# Molecular recognition of a ferredoxin-type domain by a nanobody

A protein surface that mixes charged and nonpolar groups poses a dilemma: covering it sheds water favorably from hydrocarbon but at a cost from charges. This site on a 2Fe-2S ferredoxin-type domain-containing protein was such a surface, with strands, loops and a little helix setting arginines and aspartates among hydrophobic side chains.

Target sequence: MTDIRRADVLDPEAPDTADPRIVVIDRDGEHHRLDWEPDQSLMEVLRDNGLPILASCGGTASCATCHVFLDPQVTAELGERSEDEQELLEETESFDTARSRLSCQVERSTALDGITVTLAPEE

Starting nanobody: EVQLVESGGGLVQAGGSLRLSCAASGFTVSTYPMYWYRQAPGKEREWVAAIYLSDTTSYADSVKGRFTISRDNSKNTVYLQMNSLKPEDTAVYYCNVDALDDSGRLRDYWGQGTQVTVSS

Predicted starting complex, target first:
Amino acid sequence: MTDIRRADVLDPEAPDTADPRIVVIDRDGEHHRLDWEPDQSLMEVLRDNGLPILASCGGTASCATCHVFLDPQVTAELGERSEDEQELLEETESFDTARSRLSCQVERSTALDGITVTLAPEE
Amino acid sequence: EVQLVESGGGLVQAGGSLRLSCAASGFTVSTYPMYWYRQAPGKEREWVAAIYLSDTTSYADSVKGRFTISRDNSKNTVYLQMNSLKPEDTAVYYCNVDALDDSGRLRDYWGQGTQVTVSS
């Protein structure tokens, strides 16, 4: 019992280099640190934690109400957006080729551990 | 009112270094992710570097190991240290943030850009 590490004692102002939780910046500029479970899409994480994400089409990529911004390096690693996703995003005023995704189209993977997600402006 | 003003661009020989600055007003640089983009003549704007609230950073593959993004919260300023510059780095460099406007809505803001020219 003498080798007790306080692995979960974190400086609240410093990053946890092993922390897989995501940080979400909502449209009011508030920061939320959320757990992302293996069986949730990113849209489901946001919705289930009470964030104001409108999934008007229910996650079918038929609308752009779940638009978020992701880290550009991660976005490139996720691969190309589908033609439907691309067309919906291109119609938004806030579309950014480097960062934009529909959160309903983003499944959990280790590449997404620790990322920051920003909710795109309402349109 | 949110404003971003880039500076520090110029003409430099290949292999040289420059430090770009992005002075921010209307918000606190530590409360939002901050980005550098660049646009070369006739090309689309491309992402270069990001810094997040945790000071975690990320970089485009083309600049990784040569460029370093940082911020100084006391000066409300974000920097891009560019080392080992190549002619391919020639571009206008832009600072970017998504921050609240005066009405409390998140908006996308860009600076005016600063020209970096790397001669061979």

Structures and outcomes alike were computed rather than measured, each effect coming from a comparison of predicted interfaces. Each candidate was built on, and compared with, the best design so far. Numbering runs sequentially along each chain, with no antibody scheme, and all mutations were in the nanobody.

## Asp108Tyr

Asp108, in CDR3, only grazed the target's Arg99. The predicted consequence of Asp108Tyr was weaker binding, and the mutation was dropped. The candidate could not be placed reliably on the target, but losing a negative charge near an arginine may have mattered.

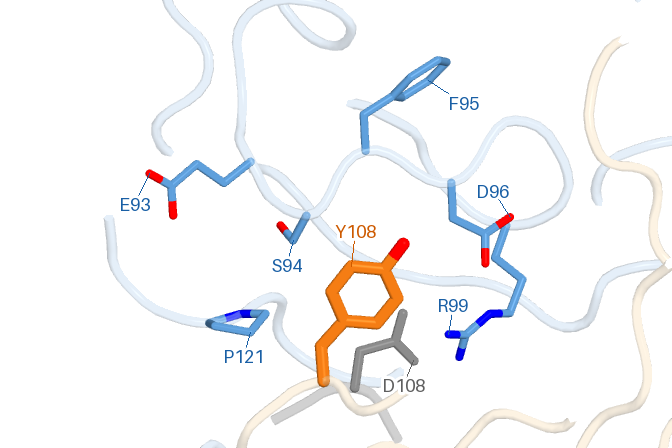
Asp108Tyr near the target's Asp96, Arg99 and Pro121, with the old side chain gray, the new one orange and target residues blue. Only one of the repeated predictions is pictured each time, with dashes for its possible hydrogen bonds; the text counts only contacts that most of the models share.

## Arg105Tyr

Arg105, also in CDR3, brushed the target's Glu122. Introduced into the starting design, Arg105Tyr greatly loosened predicted binding and was set aside. No dependable pose emerged, and so faint an original contact did little to explain the loss.

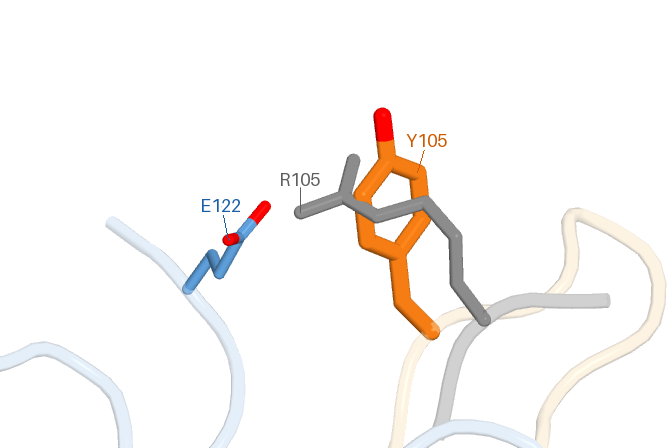
Arg105Tyr beside the target's Glu122.

## Tyr52Arg+Ser54Phe+Asp98Ile

In CDR2, Tyr52 hydrogen-bonded to the target's Asp71 and lay against it and Thr116, while Ser54 had no lasting partner. Asp98, in CDR3, formed a salt bridge with the target's Arg99. Relative to the starting design, the combination greatly weakened the modelled association and was discarded. Its pose was uncertain. Loss of the ring at position 52 was a plausible cause, though not an isolated one.

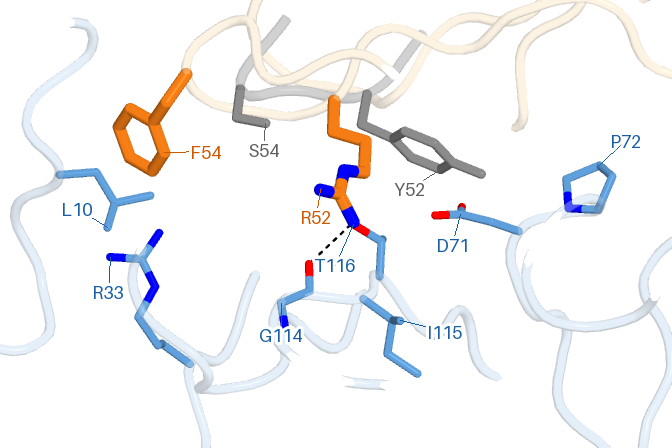
Tyr52Arg and Ser54Phe with the target's Arg33, Asp71 and Thr116.

## Thr31Ser+Tyr52Phe+Ser54Glu

Thr31, in CDR1, made a backbone hydrogen bond to the target's His31. Tyr52 bonded to the target's Asp71, and Ser54 was unengaged. According to the structural model, these mutations greatly increased binding, and the candidate became the best design so far.

Ser31 kept the backbone bond. Phe52, lacking a hydroxyl, gave up its hydrogen bond but still rested on the target's Asp71 and Thr116, and Glu54 formed a salt bridge with the target's Arg33. Elsewhere, the nanobody's Trp47 reached the target's Ala98 and Tyr59 gained a backbone bond to the target's Gln73, while Tyr37 lost its bond to the target's Arg99. The new charge pair or a slight reseating may have helped, but no mutation could be credited alone.

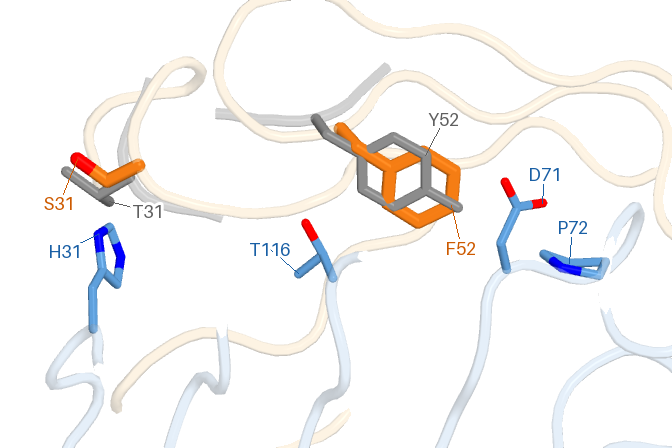
Tyr52Phe and Thr31Ser with the target's His31, Asp71 and Thr116.

## Ser58Gly+Leu106Ala+Asp108Glu

Ser58, in CDR2, hydrogen-bonded to the target's Asp71 and touched Gln73. In CDR3, Leu106 met the target's Arg27 through packing and a bond between backbones, and Asp108 now paired with the target's Arg99. The notable prediction for this set was a much weaker interaction, so it was not kept. The pose was unresolved. Removing a hydroxyl, trimming a leucine and lengthening an acid could each have disturbed an established contact.

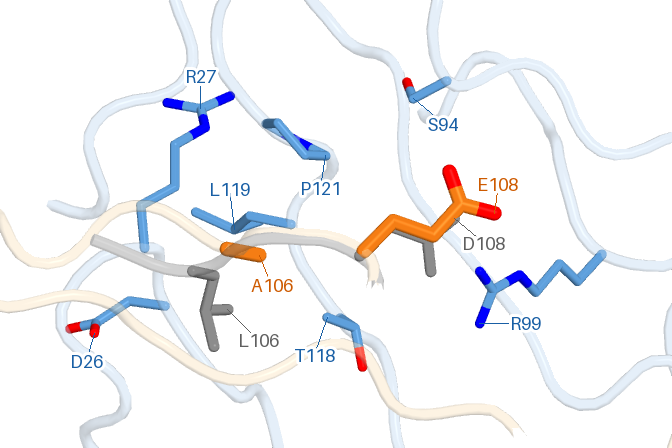
Leu106Ala and Asp108Glu laid onto the earlier design's pose, near the target's Arg27 and Arg99.

## Tyr35Trp+Phe52Asn+Gly104Tyr

Tyr35, in CDR1, rested against the target's Pro72 and Arg99, and Phe52 against its Asp71 and Thr116. Gly104, in CDR3, skimmed the target's Arg27 and Asp28. The computed effect on binding was strongly unfavorable, and the candidate was dropped. Without a trustworthy pose, crowding by the larger residues and lost packing at position 52 remained conjectures.

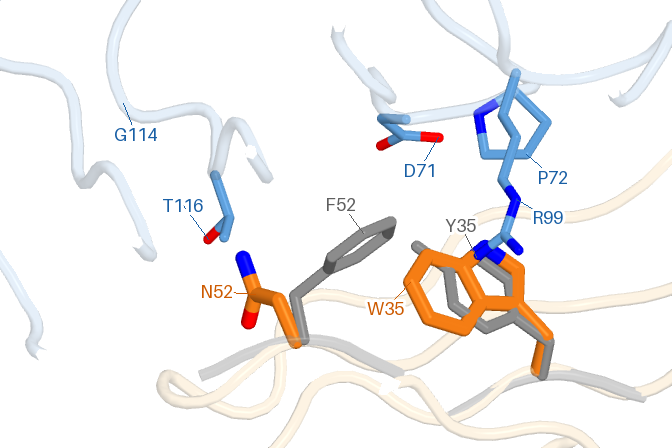
Tyr35Trp and Phe52Asn laid onto the earlier design's pose, near the target's Asp71, Pro72 and Arg99.

## Pro33Arg+Leu53Asn+Leu106Ile

Pro33, in CDR1, contacted the target's Ile25, while Leu53, in CDR2, lay on its His31 and Leu106 on its Arg27. The expected consequence was far weaker binding, and none of these mutations was retained. The model found no convincing placement. Putting charged and polar groups where hydrocarbon had met the target's strands may have been costly.

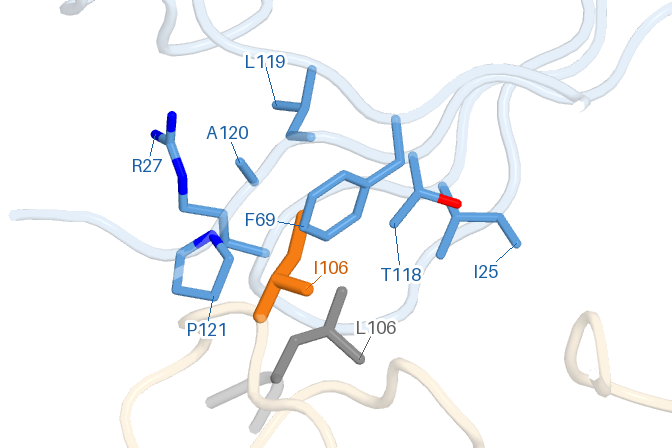
Leu106Ile laid onto the earlier design's pose, near the target's Ile25, Arg27 and Pro121.

## Thr57Ile

Thr57, in CDR2, had no persistent contact with the target. Built into the best design so far, Thr57Ile roughly preserved predicted binding and was not carried forward. Isoleucine found no partner either, which probably explained the indifference. A hydrogen bond appeared between the nanobody's Asn96 and the target's Arg99, without evident benefit.

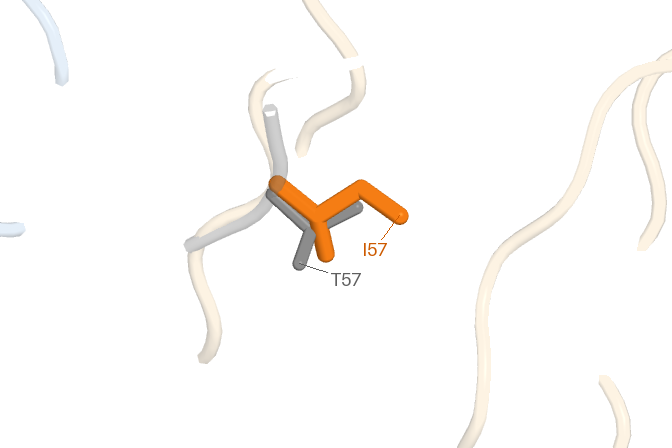
Thr57Ile, with no target residue close enough to be drawn.

## Leu53Val+Gly104Asn+Arg105His

Leu53 leaned on the target's His31. Gly104 lightly touched the target's Arg27 and Asp28, and Arg105 its Arg27. Against the best design so far, this trio greatly weakened the modelled association and was discarded.

Val53 still met the target's His31, Asn104 remained marginal, His105 lost touch, and Glu54 gained contact with the target's Val23. These modest shifts did not explain so large a decline.

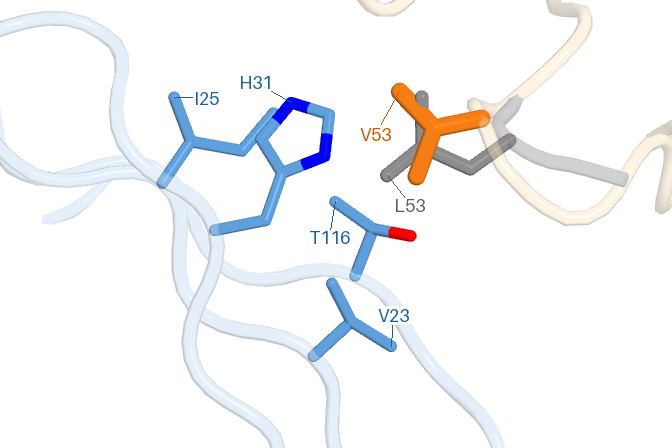
Leu53Val among the target's Val23, Ile25, His31 and Thr116.

## Ser58Asp+Asp98Ala+Gly104Tyr

Ser58 bonded to the target's Asp71, Asp98 lay against its Phe69 while pairing with Arg99, and Gly104 sat at the edge of its Arg27 and Asp28. The model indicated a large decrease in binding, and the candidate was set aside. Its pose was unreliable, though an aspartate at position 58 would be expected to repel the target's Asp71.

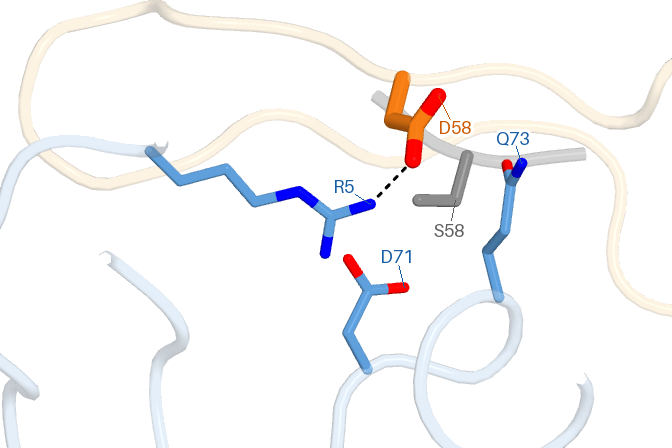
Ser58Asp near the target's Arg5, Asp71 and Gln73.

## Asp98Leu

Asp98 had both a charged neighbor, the target's Arg99, and an aromatic one, its Phe69. The essential prediction for Asp98Leu was a stronger interaction, and this candidate became the best design so far.

Leu98 surrendered the salt bridge but stayed against the target's Phe69, and the nanobody's Asn96 gained a hydrogen bond to the target's Arg99. Leucine probably suited the aromatic ring better, avoiding the cost of stripping water from a carboxylate, while the arginine still had polar partners.

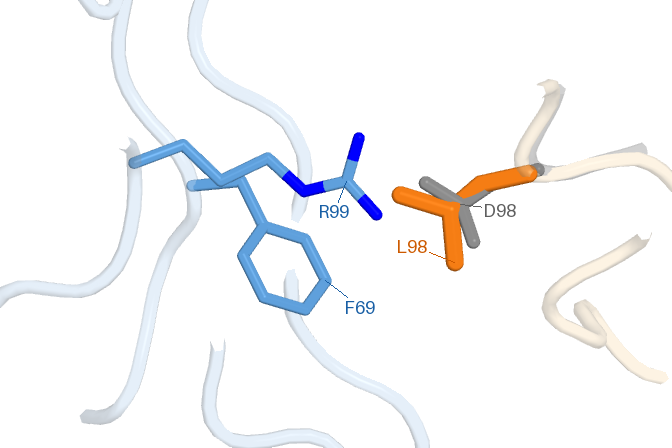
Asp98Leu with the target's Phe69 and Arg99.

## Tyr35Phe

Tyr35 spanned the target's Pro72 and Arg99. The computed effect of Tyr35Phe on binding was strongly unfavorable, so tyrosine stayed. Phe35 kept the contact with the target's proline but no longer reached the arginine. Since only a hydroxyl had been removed, that group probably supplied reach or a polar neighbor for the charge, although no hydrogen bond had been identified.

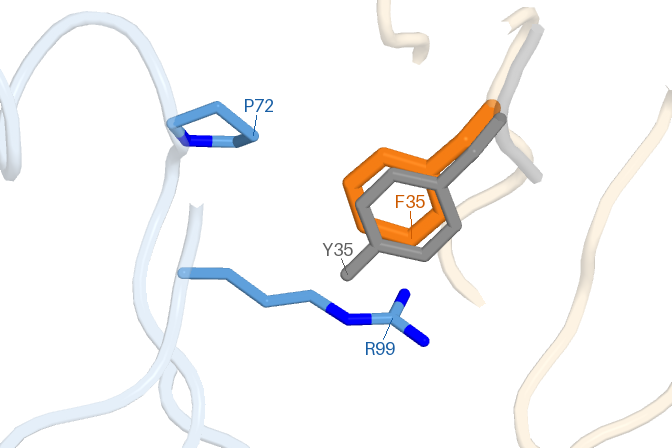
Tyr35Phe with the target's Pro72 and Arg99.

## Phe52Tyr+Leu53Tyr+Leu98Asn

Phe52 covered the target's Asp71 and Thr116, Leu53 now touched both its Ile25 and His31, and Leu98 met its Phe69. The predicted consequence was much weaker binding, and the mutations were not adopted.

Tyr52 regained its bond to the target's Asp71, Tyr53 exchanged the target's Ile25 for Val23, and Asn98 remained against the target's Phe69. The nanobody's Asp61 bonded to the target's Gln73, but Ser58 and Tyr59 lost their contacts with that residue, and Trp47 left the target's Ala98. The new hydrogen bonds apparently could not offset altered seating and a polar amide beside an aromatic ring.

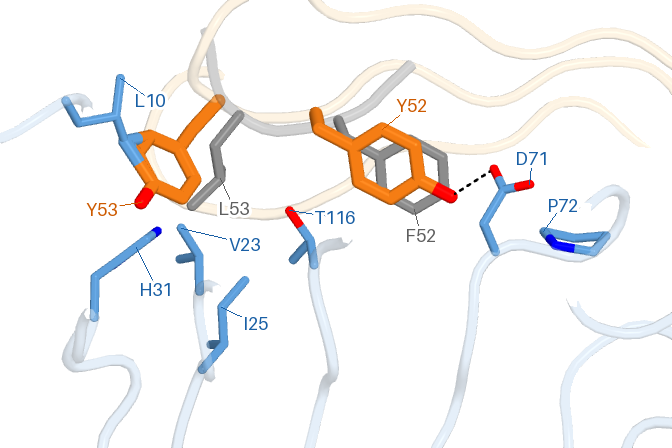
Leu53Tyr and Phe52Tyr with the target's Val23, Ile25, His31 and Asp71.

## Tyr32His+Phe52His+Leu100Gly

Tyr32, in CDR1, grazed the target's Gly29. Phe52 rested on the target's Asp71 and Thr116, and Leu100, in CDR3, on its Asp28. Placed in the best design so far, these mutations greatly loosened predicted binding and were dropped.

His32 and Gly100 made no lasting contacts. His52 hydrogen-bonded to the target's Asp71 but lost Thr116. Smaller side chains probably left too little surface in contact.

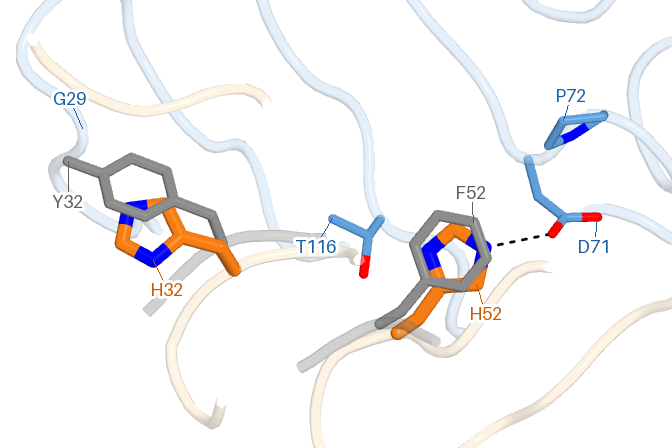
Phe52His and Tyr32His with the target's Gly29, Asp71 and Thr116.

## Glu54Lys+Leu98Ile+Asp102Ser

Glu54 paired with the target's Arg33, Leu98 contacted its Phe69, and Asp102, in CDR3, had no steady partner. Relative to the best design so far, the combination scarcely altered the modelled association and was not carried forward.

Lys54 lost the salt bridge and merely brushed the target's Asp19, Arg21, Val23 and Gly114. Ile98 touched both the target's Phe69 and Arg99, while Ser102 stayed free. Either the salt bridge contributed little or another change made up for it.

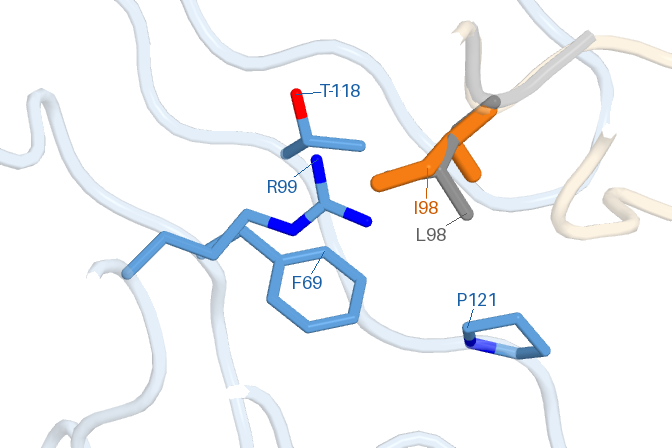
Leu98Ile with the target's Phe69, Arg99, Thr118 and Pro121.

## Tyr32Leu+Leu53Gln+Leu100His

Tyr32 lay at the fringe of the target's Gly29, Leu53 against its Ile25 and His31, and Leu100 against its Asp28. According to the model, binding decreased sharply, and the candidate was discarded.

Leu32 only skimmed the target's Ile25. Gln53 hydrogen-bonded to the target's His31 and Thr116 but left Ile25, and His100 stayed on the target's Asp28, bonding to its backbone. Such bonds largely replace ones made with water, and may not have repaid the lost nonpolar contact.

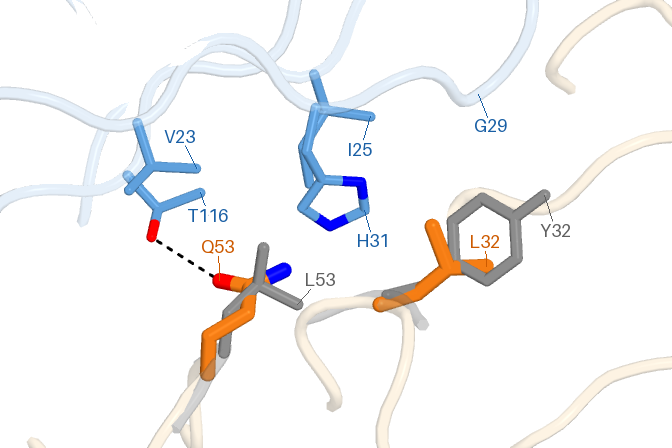
Leu53Gln and Tyr32Leu with the target's Ile25, Gly29, His31 and Thr116.

## Tyr59Arg+Asn96Gly+Leu100Lys

Tyr59, in CDR2, made a backbone hydrogen bond to the target's Gln73. In CDR3, Asn96 bonded to the target's Arg99 and Leu100 contacted its Asp28. The main prediction was a weaker interaction, and the mutations were not kept.

Arg59 preserved the backbone bond, whereas Gly96 lost contact. Lys100 lay against the target's Asp28 and bonded to its backbone without forming a salt bridge. Depriving the target's Arg99 of a partner may have contributed.

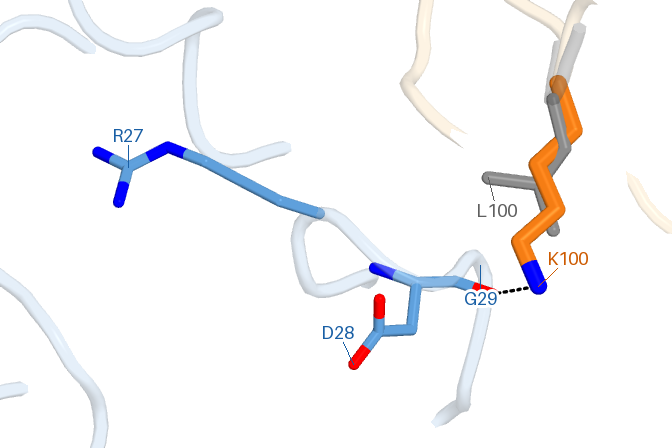
Leu100Lys with the target's Arg27, Asp28 and Gly29.

## The preferences of the site

The best design overall carried Thr31Ser+Tyr52Phe+Ser54Glu+Asp98Leu. Its interface was modelled with confidence, and it was predicted to bind far better than the starting nanobody.

Final nanobody: EVQLVESGGGLVQAGGSLRLSCAASGFTVSSYPMYWYRQAPGKEREWVAAIFLEDTTSYADSVKGRFTISRDNSKNTVYLQMNSLKPEDTAVYYCNVLALDDSGRLRDYWGQGTQVTVSS

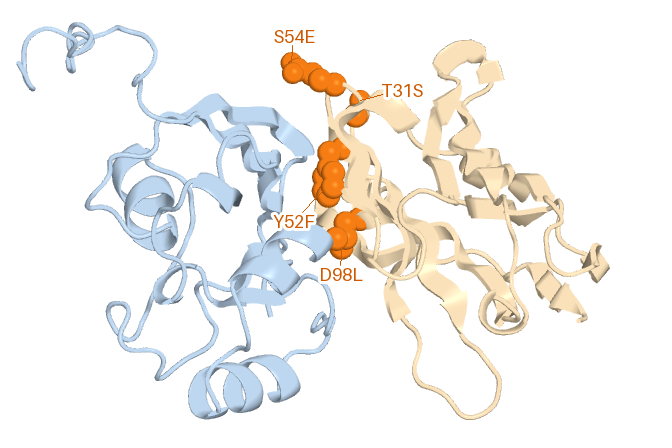
The final complex, with the target pale blue, the nanobody pale orange and side chains differing from the start as orange spheres.

The clearest preferences, each from a single mutation, concerned the surroundings of the target's Arg99. The predictions favored leucine at position 98 against the target's Phe69, with isoleucine a possible alternative, and tyrosine at position 35 reaching from the target's Pro72 to Arg99. The nanobody's Asn96 and Asp108 supplied that arginine's polar partners.

Less directly, the predictions favored Phe52 over the target's Asp71 and Thr116, a small hydrogen-bond donor at position 58 beside its Asp71, and nonpolar Pro33 and Leu53 on its Ile25. Leu100 and Leu106 covered the target's Asp28 and Arg27, while framework Tyr37 bonded to its Asp96 and Trp47 lay on its Pro72, Gln73 and Ala98. Glu54 complemented the target's Arg33 but appeared replaceable.

The predictions argued against removing the hydroxyl at position 35, placing tyrosine at 105 or 108, and, more tentatively, setting an acid beside the target's Asp71 or trading nonpolar packing for extra hydrogen bonds.